Designing an antibody against a SUKH-3 domain protein

This site on the SUKH-3 domain-containing protein from Actinomycetes poses a mixed chemical problem. Acidic side chains lie among arginines, histidines and nonpolar patches, so an antibody must cover greasy surface while supplying partners for the polar groups it buries. All structures and binding outcomes here are computer predictions, not measurements.

Target sequence: MDLDVSSESRAALAAQGWTKDRSVDVSALIGRLEAVGFRVDDWMRGVLGSLVGIRVSPVNEDGVNFQNGDPFVVDPLAIGVRHFSEARELQDRFKVTFCPLGWWLCRSHVYFSTEGPVVASLPGVIWHVGSTLSEAIDMMLLGNRPLVRLLSEDGMESRDF

Starting antibody variable domains: VH: EVHLLESGGNLVQPGGSLRLSCAASGFIIRRRTISWVRQAPGKGLEWVSGVNVPLNIIDYADAVKGRFTITRDNSKNTLYLQMNSLRAEDTAIYYCAKEYDEGSGKALASWGQGTLVTVSS VL: DIQMTQSPSSLSASVGDRVTITCQASQDISGYLAWYQQKPGKAPELRIYDATDLVTGVPSRFSGSGSGTDFTFTISSLQPEDIATYYCQQAYGVRLTFGPGTKVDIK

A model of the two together, with the target as the first chain:
């Protein structure tokens, strides 16, 4: 699967063994996600097959937009199986079918969608990571934009992606 | 090795003020969530306040909101709890605690030994 | 704030007994639940995080289960060193809350 990421992000992924032809067998993983209630379409399968097991440290830990010492880790089972209630709430709020991807900043749970949006969830906080998967990967690896919070303490703020 | 050391607990009259310190070693406070938790004598644990330092997200329990303030000094790797308008019900051992580095939630794995605050006439 | 309850408030059991403590949240907290052991005069110690996962080095006789609102902490074979008060804690919200605690003693 080719990811339309920046050249800097592509280099960071490649340093961790990623190539556009990477295809891990995720059939058992998807079976477990579906058993707890996720709906994983063919595009999502391709994304997981390309990325599962990838771990990338941020390119700049002390960036101007925010500080991040936490890697992007693709491990959908570690978050999805135990936290389906969280995912259901996100799907209801944003009217989007989410699939778990892994961890990012502050050990937040990253969810992606075929509709495009990628969000990160931390207790009491939700932020927009990207409007597409490629934009979100650039964000997580490069810190190239300010954080956009979608949730306030007193409720959920609905925003356009 | 992660260590947290609380200090500044004392006997104080109602209406008084204290500043507690939480000196951290073995990790960088600007990259972690840290909480203050208190325990009144013979009672259970009560969360007082916490800060996600990377995101600058600070919140307080309703019982202390407006009276207590978290601040930090990154050069000293130290978190502070300024406690004003103290009341008898604020009497407790005060712990600072660091989030666990595994998992997804705000579980608190590294705790200091606590500092005793007594508010009494 | 998310209210946490625990049952029982105290118990006594013999060495080798299976001990079960329950914790309930006032709303769905997914798997965001921790269990702590506190011995008299000491700070609490994290035993279980994310409802089911043991902290490294914690004996395998400790286990946790549950998701949503109902959670269980189990000691499969009670040992003398397990005398303590046990607390659950929700980690779902920004404001953390603890259960009232369960005191465990040996007969």

Numbering is sequential along each chain. Each trial is compared with the parent sequence, the best design up to that point.

1. Is predicted binding preserved with light-chain G31S and D50T? No, it's greatly reduced. Both original residues lie lightly against target R82 and H83, and the variant cannot be placed reliably. Crowding at the glycine or loss of a negative charge near R82 could be responsible.

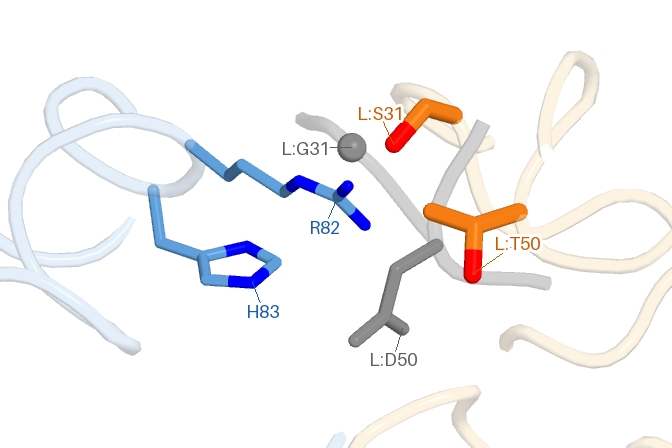
Light-chain G31S and D50T, with old side chains in gray, new ones in orange, and target R82 and H83 in blue. Throughout, dashed lines are the polar contacts of just the one model drawn; a bond that most other predictions lack is treated as absent in the text.

2. Are heavy-chain R31S and D101S with light-chain S30F and Y92H tolerated? No, much of the predicted affinity is lost. Heavy-chain R31 originally forms salt bridges with target E61 and D62, while the other three hydrogen-bond to target R107, H83 and E89, respectively. The variant has no dependable structure to show which change matters.

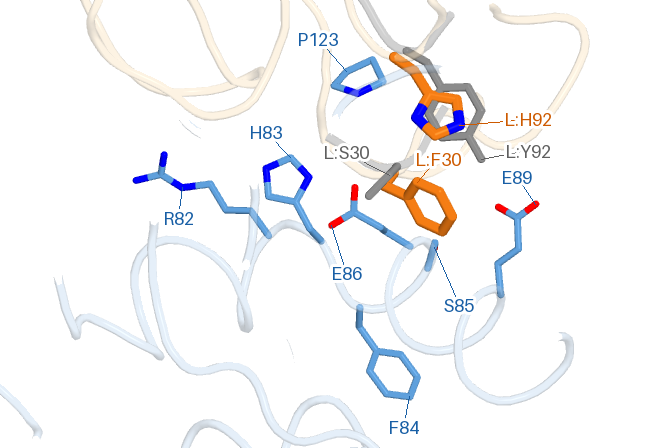
Light-chain S30F and Y92H, laid onto the parent's pose near target H83, S85 and E89.

3. With budget only for improved predicted binding, does heavy-chain G105P qualify? It qualifies; computed binding goes up. This CDR-H3 glycine has no lasting contact, whereas proline rests against target R107, L122 and P123. Target R107 also gains a salt bridge from heavy-chain E99 and a hydrogen bond from the heavy-chain Y100 backbone. Proline probably adds nonpolar surface while stiffening the loop in a useful shape. It joins the parent sequence.

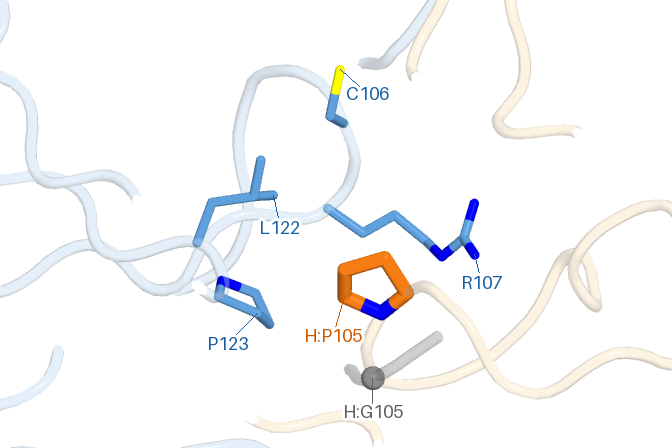
Heavy-chain G105P beside target R107, L122 and P123.

4. Does modelled binding hold up with heavy-chain I58W and light-chain D50E? No, it's reduced. Tryptophan reaches target E157, R159 and F161 from a previously unengaged position, and glutamate keeps aspartate's contacts with target R82 and H83. Light-chain Y92 loses its hydrogen bond to target E89, but the contacts give no clear explanation.

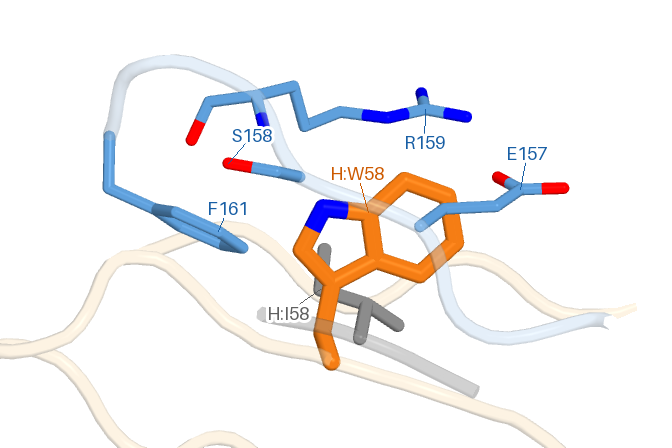
Heavy-chain I58W beside target E157, R159 and F161.

5. Is heavy-chain S104T tolerated? No, predicted affinity drops. Serine hydrogen-bonds to target H83 and H109, while threonine only grazes them. The hydroxyl remains, so the added methyl probably keeps it from lining up with the histidines.

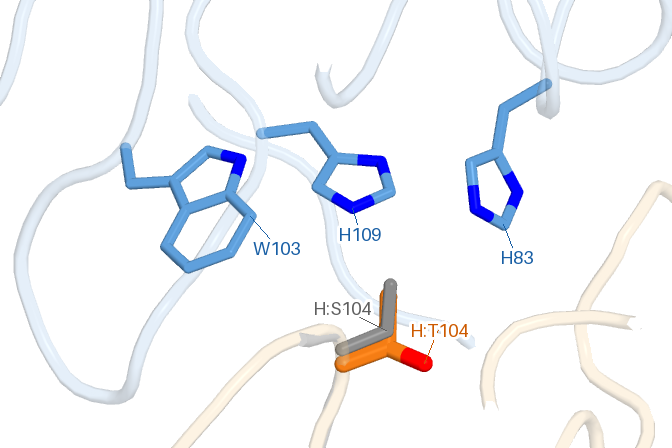
Heavy-chain S104T beside target H83, W103 and H109.

6. If only predicted gains count, does heavy-chain R31H with light-chain G31Y, Y32S and G93W qualify? It doesn't; computed binding goes down. Histidine gives up the salt bridge to target E61, and serine loses tyrosine's hold on target H83, E86, H109 and P123. The new tyrosine meets target R82 and the tryptophan target E153, apparently without making up the difference.

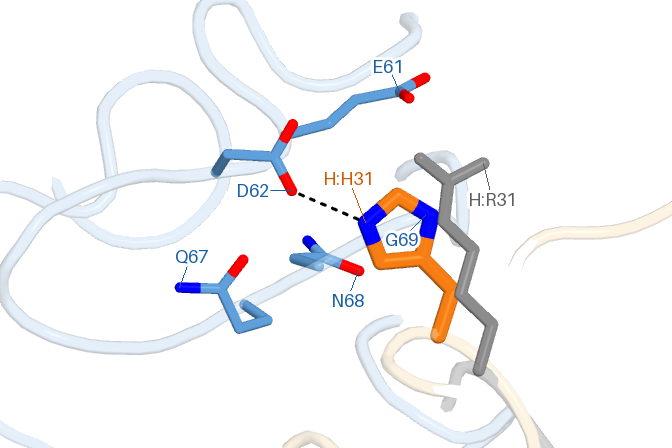
Heavy-chain R31H beside target E61, D62 and G69.

7. Is predicted binding preserved with heavy-chain R30K, I57F and D101S plus light-chain D53S? No, it falls sharply. Heavy-chain position 30 loses its salt bridge to target D62, as does light-chain position 53 to target R82. Phenylalanine loosens the packing against target R149, and heavy-chain S101 loses a faint contact with target R107. The missing charge pairs are plausible causes.

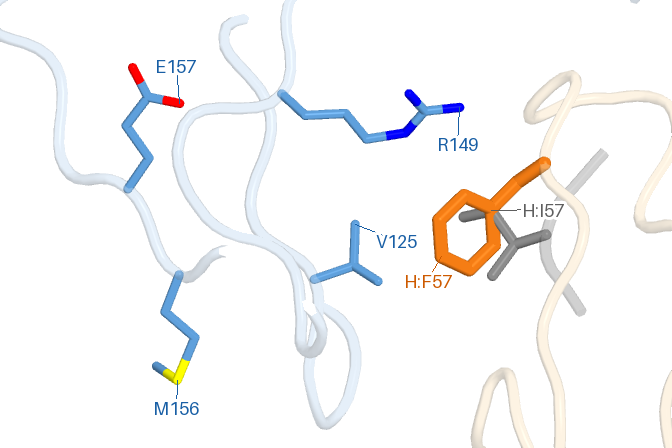
Heavy-chain I57F beside target V125, R149 and M156.

8. Can heavy-chain S104N be made without cost? No, modelled affinity declines. Asparagine loses serine's hydrogen bonds to target H83 and H109 and merely brushes target R107 and P123. As with threonine, a larger polar group seems to fit poorly.

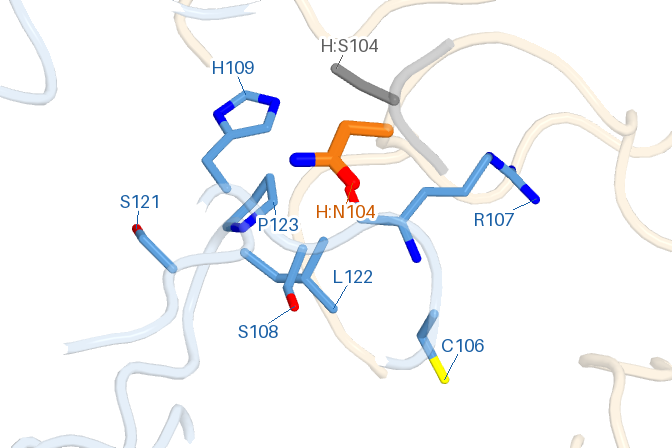
Heavy-chain S104N beside target R107, H109 and P123.

9. Does heavy-chain N56V qualify as an improvement? It doesn't; predicted binding is about flat. Neither asparagine nor valine holds a steady target contact here, which may explain the indifference. The parent sequence keeps asparagine.

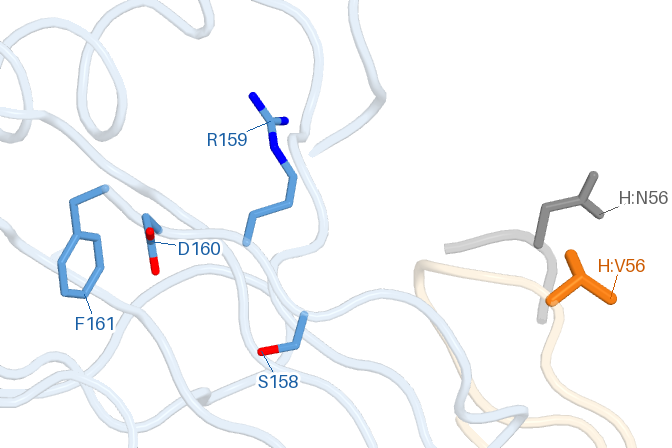
Heavy-chain N56V near target R159, D160 and F161.

10. Is computed binding retained with heavy-chain R31E and I58L plus light-chain D50N and Y92K? No, it's reduced. Glutamate turns a salt bridge with target E61 into a meeting of like charges, a likely penalty. The rest look benign: leucine gains contact with target F161, asparagine keeps the bond to target H83 though not the R82 packing, and lysine replaces a hydrogen bond to target E89 with a salt bridge.

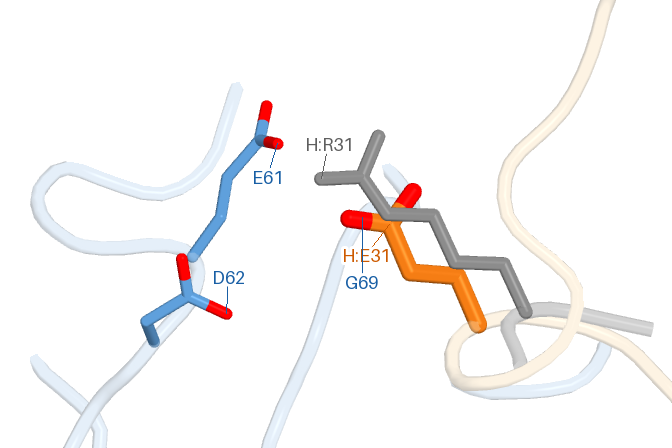
Heavy-chain R31E beside target E61, D62 and G69.

11. Is heavy-chain L55I tolerated? Yes, with predicted affinity essentially unchanged. Both isomers nestle against target C106 and W127. Isoleucine adds target L105 but lacks the backbone hydrogen bond to target R149. This patch appears to accept either branched hydrophobic side chain, and leucine stays.

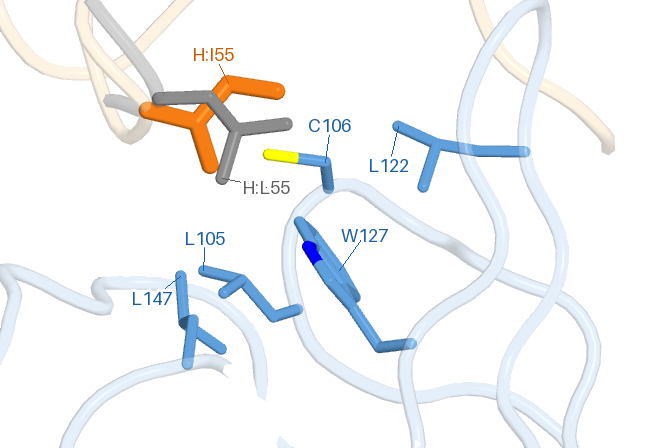
Heavy-chain L55I beside target L105, C106 and W127.

12. On a budget reserved for improvements, do heavy-chain D101K and light-chain D50W qualify? They don't; predicted binding drops steeply. Lysine loses aspartate's slight contact with target R107, while tryptophan leaves target R82 and H83 for R107. The antibody shifts, perhaps to accommodate the bulky ring, and heavy-chain salt bridges to target E61 and D62 break.

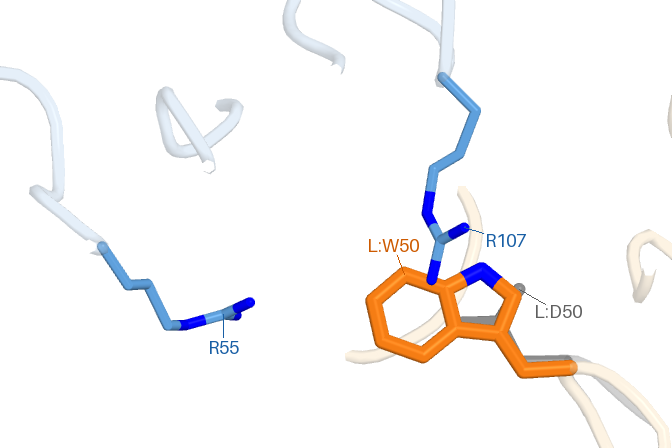
Light-chain D50W near target R55 and R107, with the old binder laid onto the new pose.

13. Is predicted binding preserved with heavy-chain D59N and K106R plus light-chain S30G and Y92A? Preserved and improved. The light-chain mutations surrender hydrogen bonds to target H83, S85 and E89, and arginine, like lysine, only skims target P123. Asparagine edges toward target G155, M156 and E157, while heavy-chain N56 gains a backbone pairing with target R159. Removing a negative charge near this acidic tail may help, though no mutation is isolated. All four enter the parent sequence.

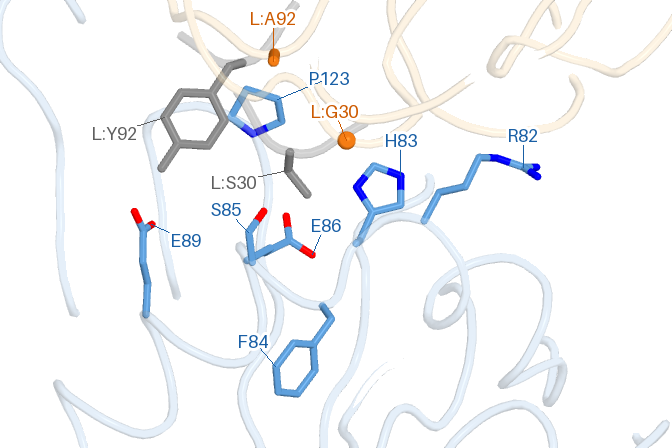
Light-chain S30G and Y92A near target H83, S85, E89 and P123.

14. Are heavy-chain E102P and G103I with light-chain Y32L and T52S tolerated? No, computed affinity falls heavily, and no trustworthy complex emerges. In the parent, heavy-chain E102 grazes target R107 and the neighboring glycine's backbone bonds to it. Light-chain T52 bonds to target R82, and light-chain Y32 covers target H83, H109 and P123. A distorted loop or the missing aromatic ring could each contribute.

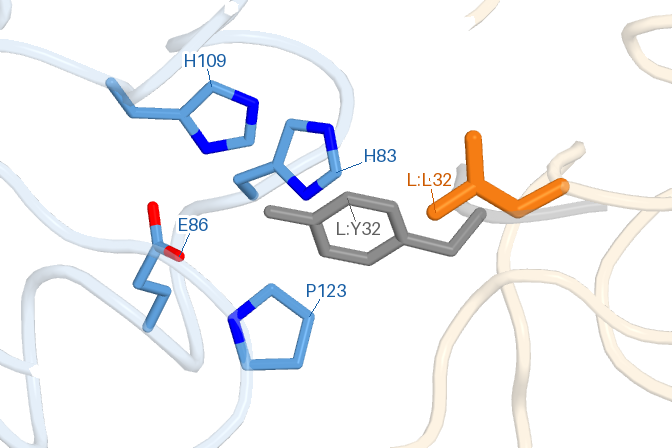
Light-chain Y32L with target H83, E86, H109 and P123.

15. If predicted binding has to rise, do heavy-chain L55P and light-chain A91P qualify? They don't; it goes far down. Leucine covers target L105, C106 and W127, whereas its replacement rests only on target R149. Light-chain position 91 stays marginal to target P123. Uncovering the hydrophobic patch is a likely cost, although either proline could distort its loop.

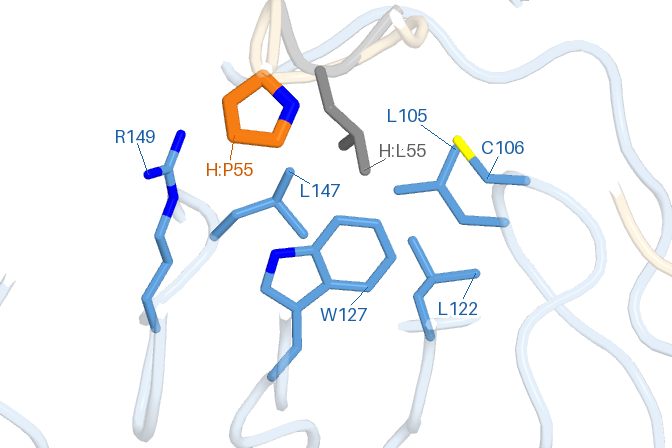
Heavy-chain L55P beside target C106, W127 and R149.

16. Does modelled binding survive heavy-chain N52D and N56S with light-chain Y32N and A92I? No, it's greatly reduced, and the variant's placement is uncertain. In the parent, heavy-chain N56 hydrogen-bonds to target R159 and D160, and light-chain Y32 lies against target H83, H109 and P123. The other two make little contact, so losing N56 and Y32 seems the likelier cause.

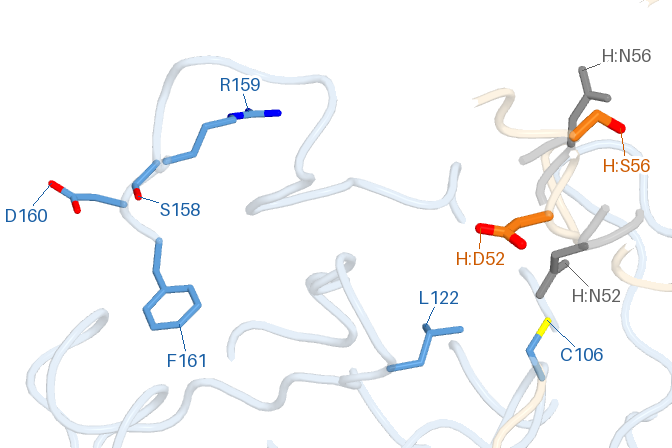
Heavy-chain N56S and N52D with target C106, R159 and D160.

17. Are heavy-chain I58L and light-chain G30H tolerated? Yes, and predicted affinity even improves. Where glycine hardly reaches the target helix, histidine lies along target S85, E86 and E89, hydrogen-bonding to S85 and the E86 backbone. Leucine keeps contact with target F161 but loses a backbone bond to target E157. Histidine's polar ring looks well suited, though its effect is not isolated. Both mutations are kept.

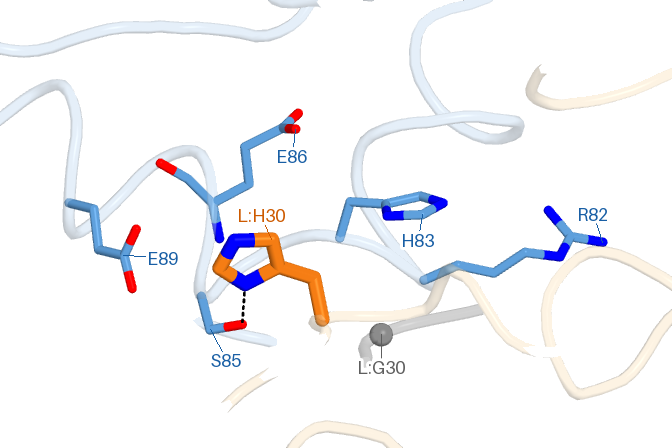
Light-chain G30H beside target S85, E86 and E89.

This last variant is the best overall, with a confidently modelled interface and far better predicted binding than the start. It carries heavy-chain I58L, D59N, G105P and K106R, and light-chain S30H and Y92A.

Final sequence: VH: EVHLLESGGNLVQPGGSLRLSCAASGFIIRRRTISWVRQAPGKGLEWVSGVNVPLNILNYADAVKGRFTITRDNSKNTLYLQMNSLRAEDTAIYYCAKEYDEGSPRALASWGQGTLVTVSS VL: DIQMTQSPSSLSASVGDRVTITCQASQDIHGYLAWYQQKPGKAPELRIYDATDLVTGVPSRFSGSGSGTDFTFTISSLQPEDIATYYCQQAAGVRLTFGPGTKVDIK

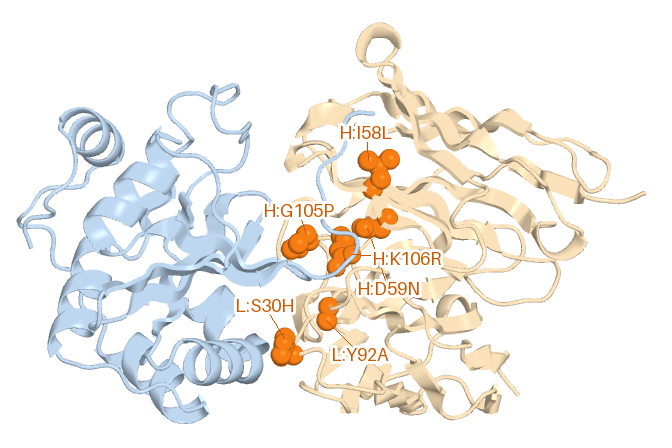
The whole final complex, with the target pale blue, the binder pale orange and side chains that differ from the start as orange spheres.

At the center of the site, the predictions favor proline at heavy-chain 105 against target R107, supported by heavy-chain E99, and a small serine at heavy-chain 104 for target H83 and H109. The target's C106 and W127 patch suits leucine or isoleucine at heavy-chain 55, while nearby nonpolar residues gather around target F161.

Evidence from combined mutations is less certain. It favors positive heavy-chain R31 facing target E61 and D62, acidic light-chain D50 and D53 beside target R82, and the polar rings of light-chain H30 and Y32 along the target helix. The predictions argue against enlarging heavy-chain S104 and, more tentatively, against removing those charges, replacing light-chain Y32 or putting proline at heavy-chain 55.